# Shaping a nanobody against FKBP14

A tryptophan on a β-strand is the landmark of this site, and side chains from the starting nanobody's framework and all three CDR loops gather around it. The target is the FKBP-type domain of mouse FKBP14, a peptidyl-prolyl cis-trans isomerase.

Target sequence: GDLMLVHYEGYLEKDGSLFHSTHKHNNGQPVWFTLGILEVLKGWDQGLKGMCVGEKRKLTVPPALGYGKEGKGKIPPESTLIFNIDLLEIR

Starting nanobody: EVQLVESGGGLVQPGRSLTLSCAASGSPIEYDFVGWYRQAPGKQRELVAAIKGGILLYADSVKGRFTISRDNAKNSIYLQMNSLRPEDTALYYCAREILGELIETYWGQGTQVTVSS

Co-folded model of the target and the binder:
């Protein structure tokens, strides 16, 4: 239920390609989201529990906790995703 | 298509007030993270004020002077800026985070606020 502010980078595990970086693709701006209400990927809701301000965490998100068999946009079907997440603030 | 249209900027003297408006098209903004950022020349874009659910966020530099509000029926947000100072001079952007394939921020074109004697 906490409102969290993060920088993150996302990669496809398959080939290591970067599909998004808040530093590079979001005008350098971190993003806000609410944890634990399925507002974001299931892999994030599970993997970011207990994260502390200042912590950097790497998540490996299998397709079942990500975008599954259909994929989404830049993310192909059956993709395992690697996220590097830097927690800046909790509100 | 997601669009954000700001208005209300202008040139004002220190101590005066302005109200910025932002109309969002597309889906309702009621549950989104929506707010105002600003960017002065040569500086990074910074959060000024935002609304997410029942939570209001303000930068320390504007607390007590600026008030953000949301009108869900008009799908719009507003920034009431009182007691303006020269350091508030910036291009003010309406912003909306949309939960698509990624958490991304969508931006309006910006409206200039200049506070000068």
């Amino acid at each position: 239920g906490d409102l969290m502010l993060v920088h993150y980078e996302g990669y496809l595990e398959k080939d290591g390609s970067l599909f998004h970086s808040t530093h590079k693709h979001n005008n350098g701006q971190p993003v806000w989201f609410t944890l634990g209400i399925l507002e974001v990927l299931k892999g994030w809701d599970q993997g970011l529990k207990g994260m502390c301000v200042g912590e950097k965490r790497k998540l490996t998100v299998p397709p079942a906790l990500g975008y599954g068999k259909e994929g989404k946009g830049k993310i192909p079907p059956e993709s395992t995703l690697i996220f590097n997440i830097d927690l800046l603030e909790i509100r | 298509e997601v669009q954000l249209v700001e208005s209300g900027g202008g040139l004002v003297q220190p101590g005066r007030s302005l109200t910025l408006s932002c109309a969002a098209s597309g889906s309702p903004i009621e549950y989104d993270f929506v707010g105002w950022y600003r960017q002065a020349p040569g500086k990074q874009r910074e959060l000024v004020a935002a609304i997410k659910g029942g939570i209001l966020l303000y930068a320390d530099s504007v607390k007590g002077r600026f008030t953000i509000s949301r009108d869900n029926a008009k799908n719009s947000i507003y920034l009431q800026m009182n007691s303006l100072r020269p350091e508030d001079t910036a291009l003010y952007y309406c912003a909306r985070e949309i939960l698509g394939e990624l958490i991304e921020t969508y931006w309006g074109q910006g409206t200039q606020v200049t506070v000068s004697s």

The landmark is target Trp32. Numbering runs sequentially along each chain and follows no antibody scheme. Every structure and every gain or loss in binding here is computed, and none has been checked by experiment. Each variant is built on the parent sequence, meaning the best design so far.

## 1. Positions 97, 99 and 105

This variant puts aspartate in place of Glu97, tyrosine in place of Leu99 and asparagine in place of Thr105, all in CDR3. Glu97 lies against target Val31 and Trp32 and hydrogen-bonds to the latter's backbone. Leu99 touches target Glu39, and Thr105 hydrogen-bonds to target Asn26.

Predicted affinity falls sharply. No reliable bound structure emerges, so the contacts cannot show which replacement is responsible.

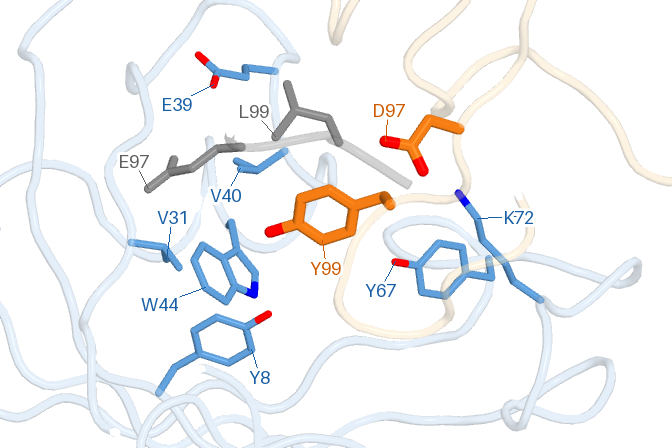
Tyrosine in place of Leu99 and aspartate in place of Glu97, with old side chains gray, new ones orange and target residues, including Val31 and Glu39, blue. Dashes in these pictures mark polar contacts in a single prediction; the text counts only contacts that most of the models share.

## 2. Positions 52 and 55

CDR2 receives methionine in place of Lys52 and phenylalanine in place of Ile55. Both original residues touch target Leu3, and the lysine forms a salt bridge with target Glu39.

The variant is expected to be a much weaker binder and cannot be placed on the target with confidence. Losing the charge pair is one plausible cause, and crowding by the aromatic ring is another.

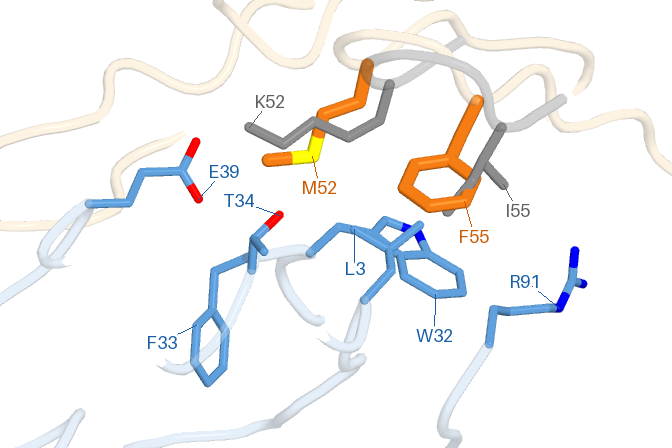
Methionine in place of Lys52 and phenylalanine in place of Ile55, with target Leu3 and Glu39.

## 3. Positions 99 and 100

Next come proline in place of Leu99 and asparagine in place of Gly100. The leucine rests on target Glu39, while the glycine only grazes target Tyr67 and Lys72.

The pair is predicted to be advantageous and enters the parent sequence. Pro99 keeps the contact with target Glu39, and Asn100 adds a backbone-to-backbone hydrogen bond to it. Elsewhere, binder Trp107 reaches target Asn27, while CDR3 gives up some packing on target His20 and Lys72. Both replacements restrict the backbone, which may help hold the loop in its bound shape.

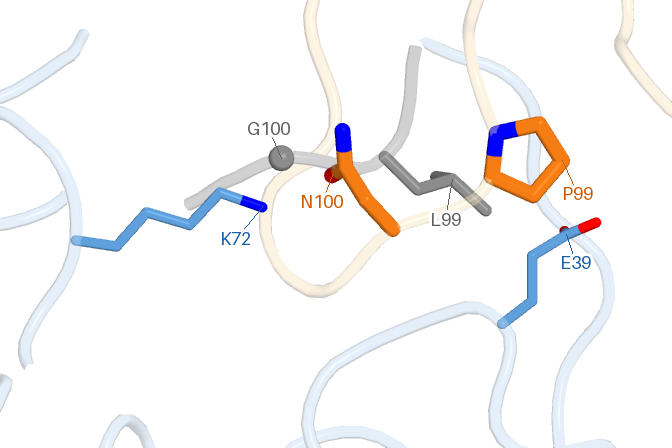
Proline in place of Leu99 and asparagine in place of Gly100 near target Glu39 and Lys72, with the old binder overlaid on the new pose.

## 4. Position 57

The only replacement is isoleucine in place of Leu57, a CDR2 residue lying against target Trp32 and Arg91.

It is predicted to be tolerated, with no clear gain, so the parent keeps leucine. Ile57 touches the tryptophan but not the arginine, suggesting that the arginine contact is dispensable here.

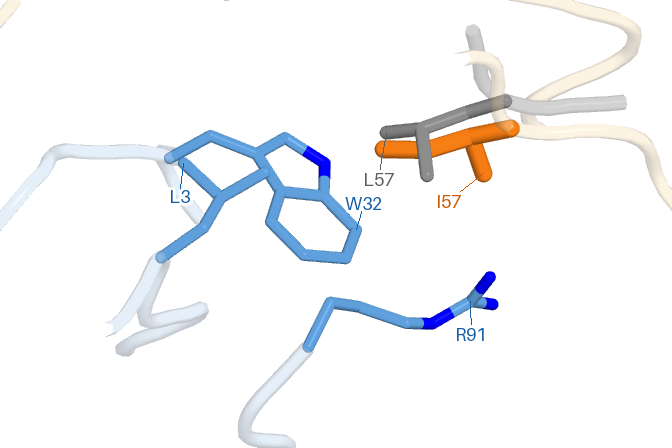
Isoleucine in place of Leu57, with target Leu3, Trp32 and Arg91.

## 5. Positions 97 and 103

Valine in place of Glu97 accompanies tryptophan in place of Ile103. Glu97 holds the target strand at Val31 and Trp32. Ile103 nestles among target Val31, Phe33 and Val40, with a backbone hydrogen bond to target Tyr8.

Together they are predicted to weaken binding. Val97 makes no lasting contact. Trp103 touches target Tyr8 and bonds through its backbone to target Tyr8 and His20, but leaves the hydrophobic patch. Either the lost strand bond or the lost packing could account for the decline.

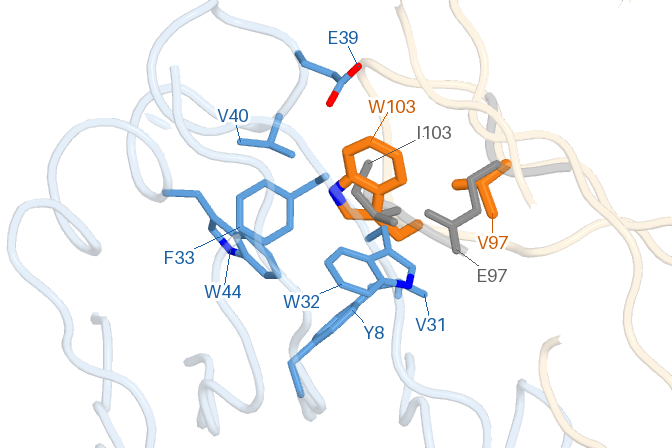
Tryptophan in place of Ile103 and valine in place of Glu97, with target Tyr8, Val31, Trp32 and Phe33.

## 6. Positions 30, 57 and 101

This variant has serine in place of Glu30, isoleucine in place of Leu57 and arginine in place of Glu101. Glu30, in CDR1, has no stable target contact, and Leu57 touches target Trp32 and Arg91. Glu101 lies against target Leu41 and Tyr67, sharing a backbone hydrogen bond with that leucine.

Predicted affinity is essentially unchanged, and the parent stands. Ile57 again loses the arginine contact, and Ser30 stays clear of the target. Arg101 reproduces the glutamate's contacts, probably because they depend little on charge.

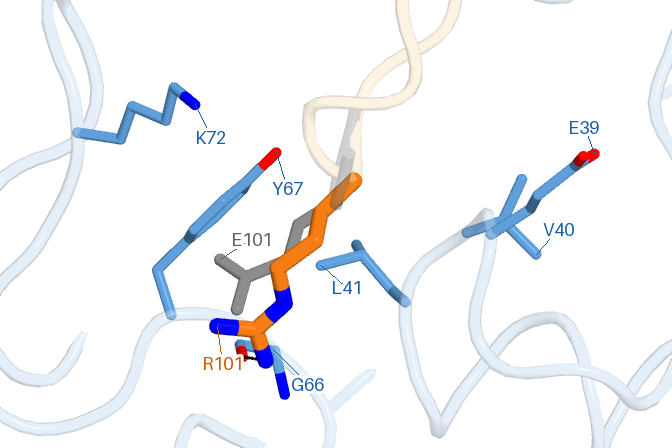
Arginine in place of Glu101, with target Leu41, Tyr67 and Lys72.

## 7. Position 105

Valine in place of Thr105 exchanges a hydroxyl for a methyl group. The threonine hydrogen-bonds to target Asn26 through both backbone and side chain.

Predicted affinity rises greatly, and Val105 is carried forward. It packs against the asparagine without either bond. Binder Ile103 loses its backbone bond to target Tyr8, but binder Leu102 gains target Val40, and target Lys72 now forms a hydrogen bond with binder Asn100 and a salt bridge with Glu101. Releasing the polar tether may let the whole loop settle more favorably.

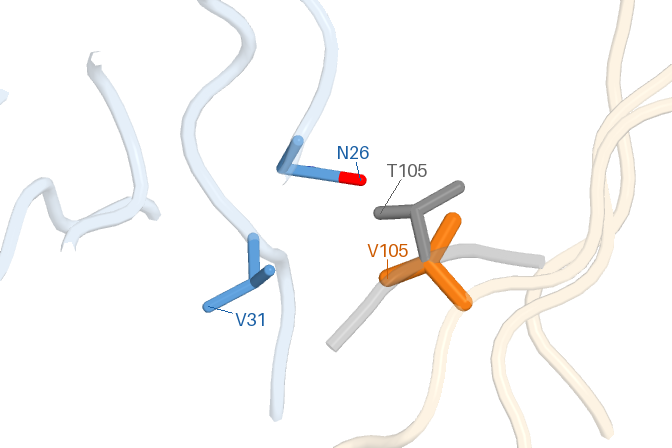
Valine in place of Thr105, with target Asn26 and Val31.

## 8. Positions 101 and 102

CDR3 takes leucine in place of Glu101 and valine in place of Leu102. Glu101 engages target Leu41, Tyr67 and Lys72, while Leu102 occupies a pocket formed by target Tyr8, Val40, Leu41, Trp44 and Phe83.

The combination is predicted to be severely damaging. Leu101 keeps only the backbone bond to target Leu41. Val102 lies outside the pocket, against target Tyr67 and Lys72, and binder Asn100 loses its bonds to that lysine. Valine may be too short for the pocket, though its effect is not isolated.

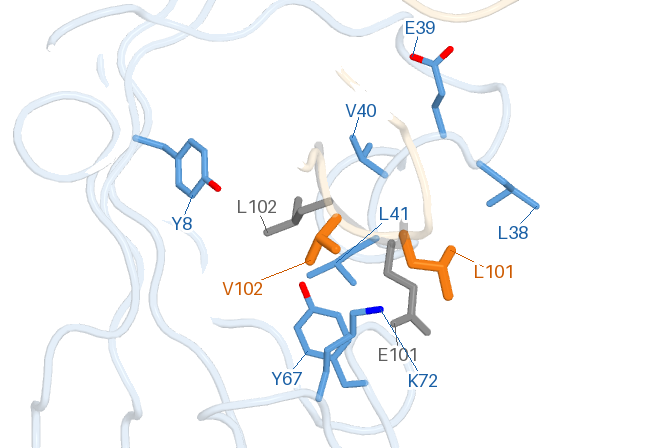
Valine in place of Leu102 and leucine in place of Glu101, with target Tyr8, Leu41, Tyr67 and Lys72.

## 9. Positions 55, 57 and 99

The replacements are leucine in place of Ile55, tryptophan in place of Leu57 and lysine in place of Pro99. On the target, the isoleucine touches Leu3, the leucine Trp32 and Arg91, and the proline Glu39.

A far weaker binder is expected. Leu55 loses steady contact, and Trp57 retains only the arginine. Lys99 adds contacts with target Phe33 and the Trp32 backbone, yet the salt bridges from binder Glu101 and Glu104 to target Lys72 vanish. Disruption in two loops seems to outweigh the local gain.

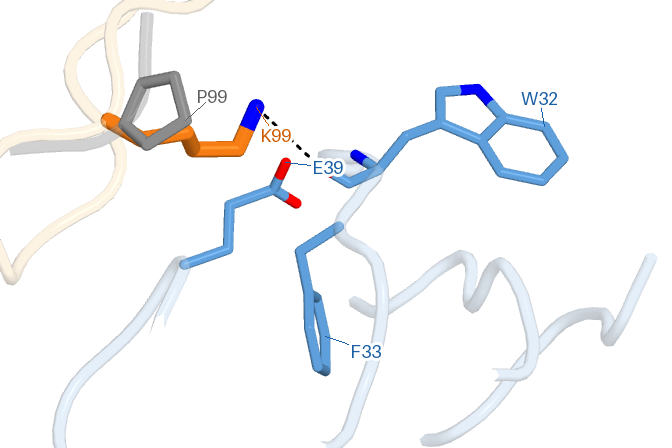
Lysine in place of Pro99, with target Trp32, Phe33 and Glu39.

## 10. Positions 30, 34 and 101

Here serine in place of Glu30 joins methionine in place of Val34 and arginine in place of Glu101. Neither CDR1 residue has a steady target contact. Glu101 bonds to the backbone of target Leu41, touches target Tyr67 and pairs with target Lys72.

The set is predicted to strengthen binding, and all three enter the parent. Arg101 trades the salt bridge for a hydrogen bond to the backbone of target Gly66, while Ser30 and Met34 remain off the interface. Because Ser30 and Arg101 bring no gain in variant 6, the benefit may come from the altered CDR3 setting or indirectly from Met34.

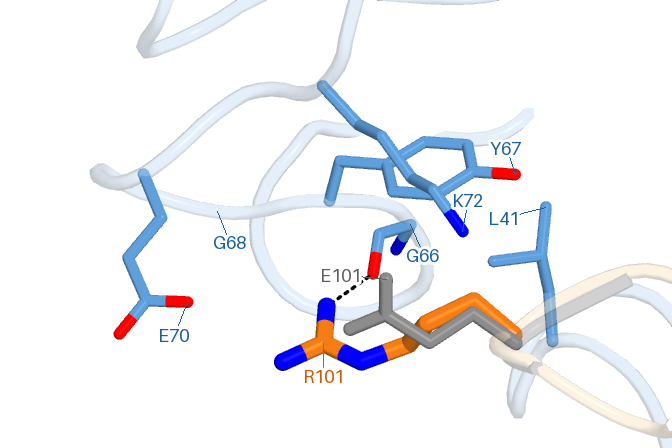
Arginine in place of Glu101, with target Leu41, Gly66, Tyr67 and Lys72.

## 11. Positions 55, 57 and 105

This variant carries valine in place of Ile55, asparagine in place of Leu57 and asparagine in place of Val105. The outgoing residues cover target Leu3, the Trp32 and Arg91 pair, and Asn26, respectively.

Predicted affinity falls steeply, leaving no trustworthy model of the complex. Removing nonpolar surface at several points is a plausible explanation.

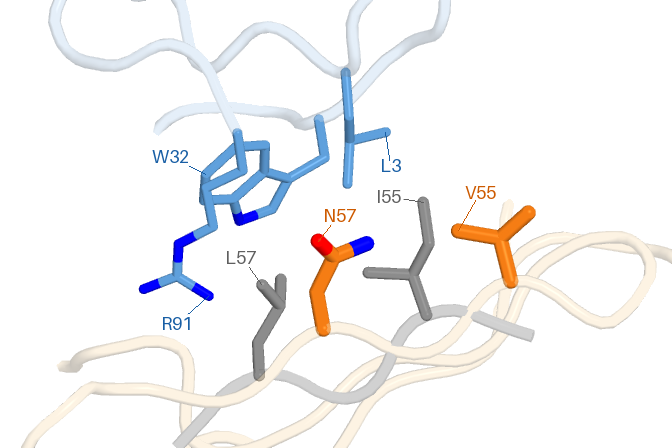
Asparagine in place of Leu57 and valine in place of Ile55, with target Leu3, Trp32 and Arg91.

## 12. Position 99

Leucine in place of Pro99 restores the starting residue where the proline meets target Glu39.

This alone is predicted to weaken binding greatly. Leu99 still touches the glutamate, but binder Leu102 shifts from target Tyr8 and Val40 toward Tyr67, and binder Lys52 loses a hydrogen bond to target Thr34. Proline's value therefore seems to lie in shaping the loop so that Leu102 sits in its pocket.

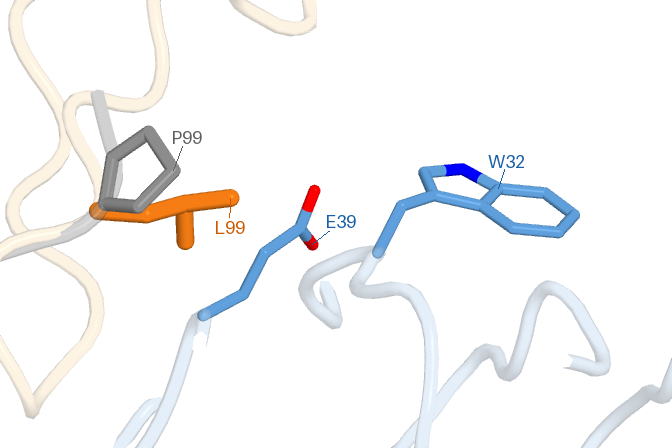
Leucine in place of Pro99, with target Trp32 and Glu39.

## 13. Positions 97, 102 and 103

CDR3 now has glutamine in place of Glu97, tryptophan in place of Leu102 and glutamate in place of Ile103. In the parent, these residues respectively hold the target's Trp32 strand, fill the pocket and cover the adjoining hydrophobic patch.

The variant is expected to be a much weaker binder. Gln97 preserves the strand contacts, and Trp102 retains the pocket contacts except target Phe83. Glu103 turns toward target Tyr67 and Lys72, while binder Arg101 lets go of target Leu41 and Tyr67. A charge probably suits the patch poorly, although the bulky tryptophan may contribute.

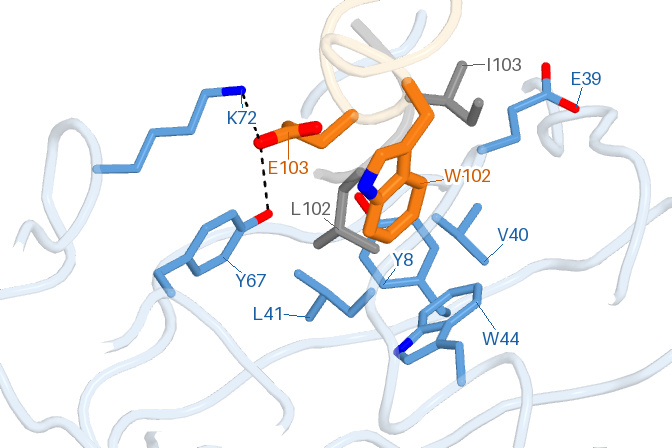
Tryptophan in place of Leu102 and glutamate in place of Ile103, with target Tyr8, Trp44, Tyr67 and Lys72.

## 14. Positions 97, 99 and 105

Glutamine in place of Glu97 is combined with leucine in place of Pro99 and threonine in place of Val105. Glu97 contacts target Val31 and Trp32, Pro99 target Glu39, and Val105 target Asn26.

The trio is predicted to be highly damaging. Local contacts survive, and Thr105 adds a hydrogen bond to the asparagine, but binder Leu102 again leaves target Tyr8 and Val40. As in variant 12, losing proline could be sufficient.

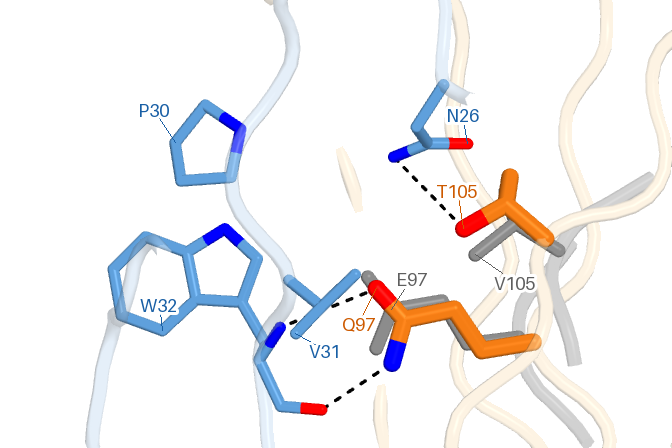
Glutamine in place of Glu97 and threonine in place of Val105, with target Asn26, Val31 and Trp32.

## 15. Positions 97 and 99

Serine in place of Glu97 shortens the side chain that reaches target Val31 and Trp32, and leucine in place of Pro99 alters the neighbor of target Glu39.

Predicted affinity falls by a wide margin. Ser97 has no stable contact, and although Leu99 adds target Phe33, binder Leu102 slips from target Tyr8 and Val40. That recurring shift implicates the missing proline and leaves serine's own cost uncertain.

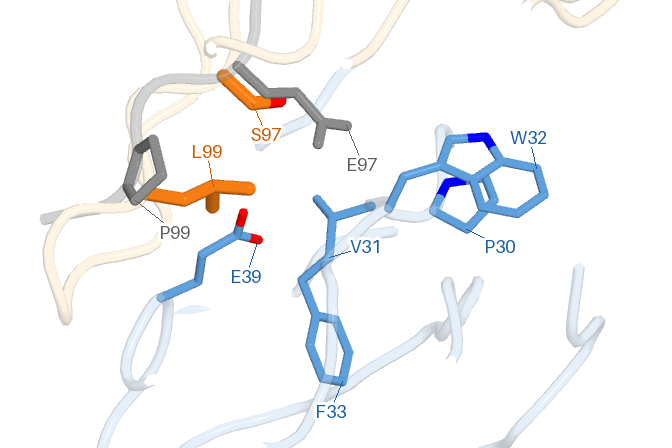
Leucine in place of Pro99 and serine in place of Glu97, with target Val31, Trp32, Phe33 and Glu39.

## 16. Positions 33 and 101

The binder takes proline in place of Phe33 and tyrosine in place of Arg101. The CDR1 phenylalanine rests on target Trp32, and the arginine engages target Leu41, Gly66 and Tyr67.

The pair is predicted to weaken binding. Pro33 scarcely reaches the tryptophan, and binder Ile55 and Leu57 lose target Leu3 and Arg91, respectively. Tyr101 keeps the backbone bond to target Leu41 and gains packing, but lacks the bond to target Gly66. That loss or the reduced cover of the tryptophan may be responsible.

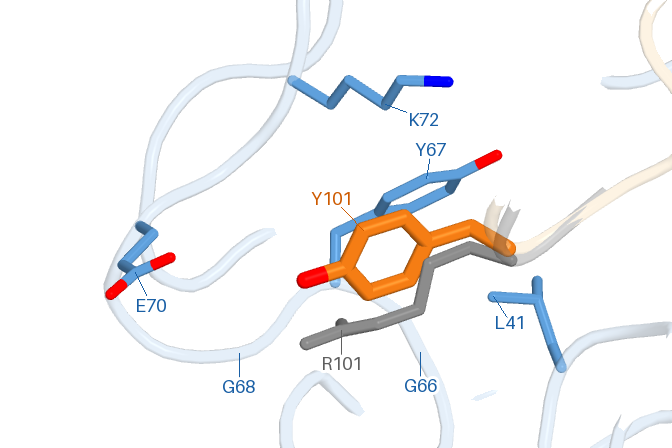
Tyrosine in place of Arg101, with target Leu41, Gly66, Tyr67 and Lys72.

## The resulting design

Variant 10 is the best overall and is expected to be a far stronger binder than the start. It carries Ser30, Met34, Pro99, Asn100, Arg101 and Val105.

Final sequence: EVQLVESGGGLVQPGRSLTLSCAASGSPISYDFMGWYRQAPGKQRELVAAIKGGILLYADSVKGRFTISRDNAKNSIYLQMNSLRPEDTALYYCAREIPNRLIEVYWGQGTQVTVSS

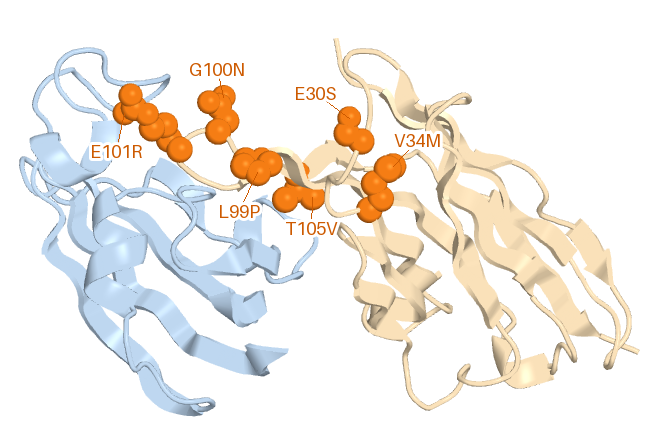
The final complex, with the target pale blue, the binder pale orange and side chains that differ from the start as orange spheres.

## What this target wants

The predictions favor a CDR3 that seats aliphatic side chains on the target's hydrophobic surface: Leu102 in the pocket around target Trp44, and Ile103 on target Val31, Phe33 and Val40. Binder Pro99 and Val105 appear to support this arrangement, and each is backed by a single replacement. Binder Asn100 and Glu104 supply polar partners for target Lys72. Position 101 bonds through its backbone and accommodates a long side chain of either charge.

Around target Trp32 and Leu3, the favored binder keeps aromatic Phe33, aliphatic Ile55 and either leucine or isoleucine at 57. Its Glu97 reaches the strand backbone, and its Lys52 pairs with target Glu39.

The predictions argue most clearly against leucine for Pro99 and threonine for Val105. Less certainly, because these come in combinations, they disfavor shortening Glu97, resizing Leu102, adding bulk or charge at 103, and removing the ring at 33 or the charge at 52. An extra hydrogen bond is not expected to compensate for unseating the loop.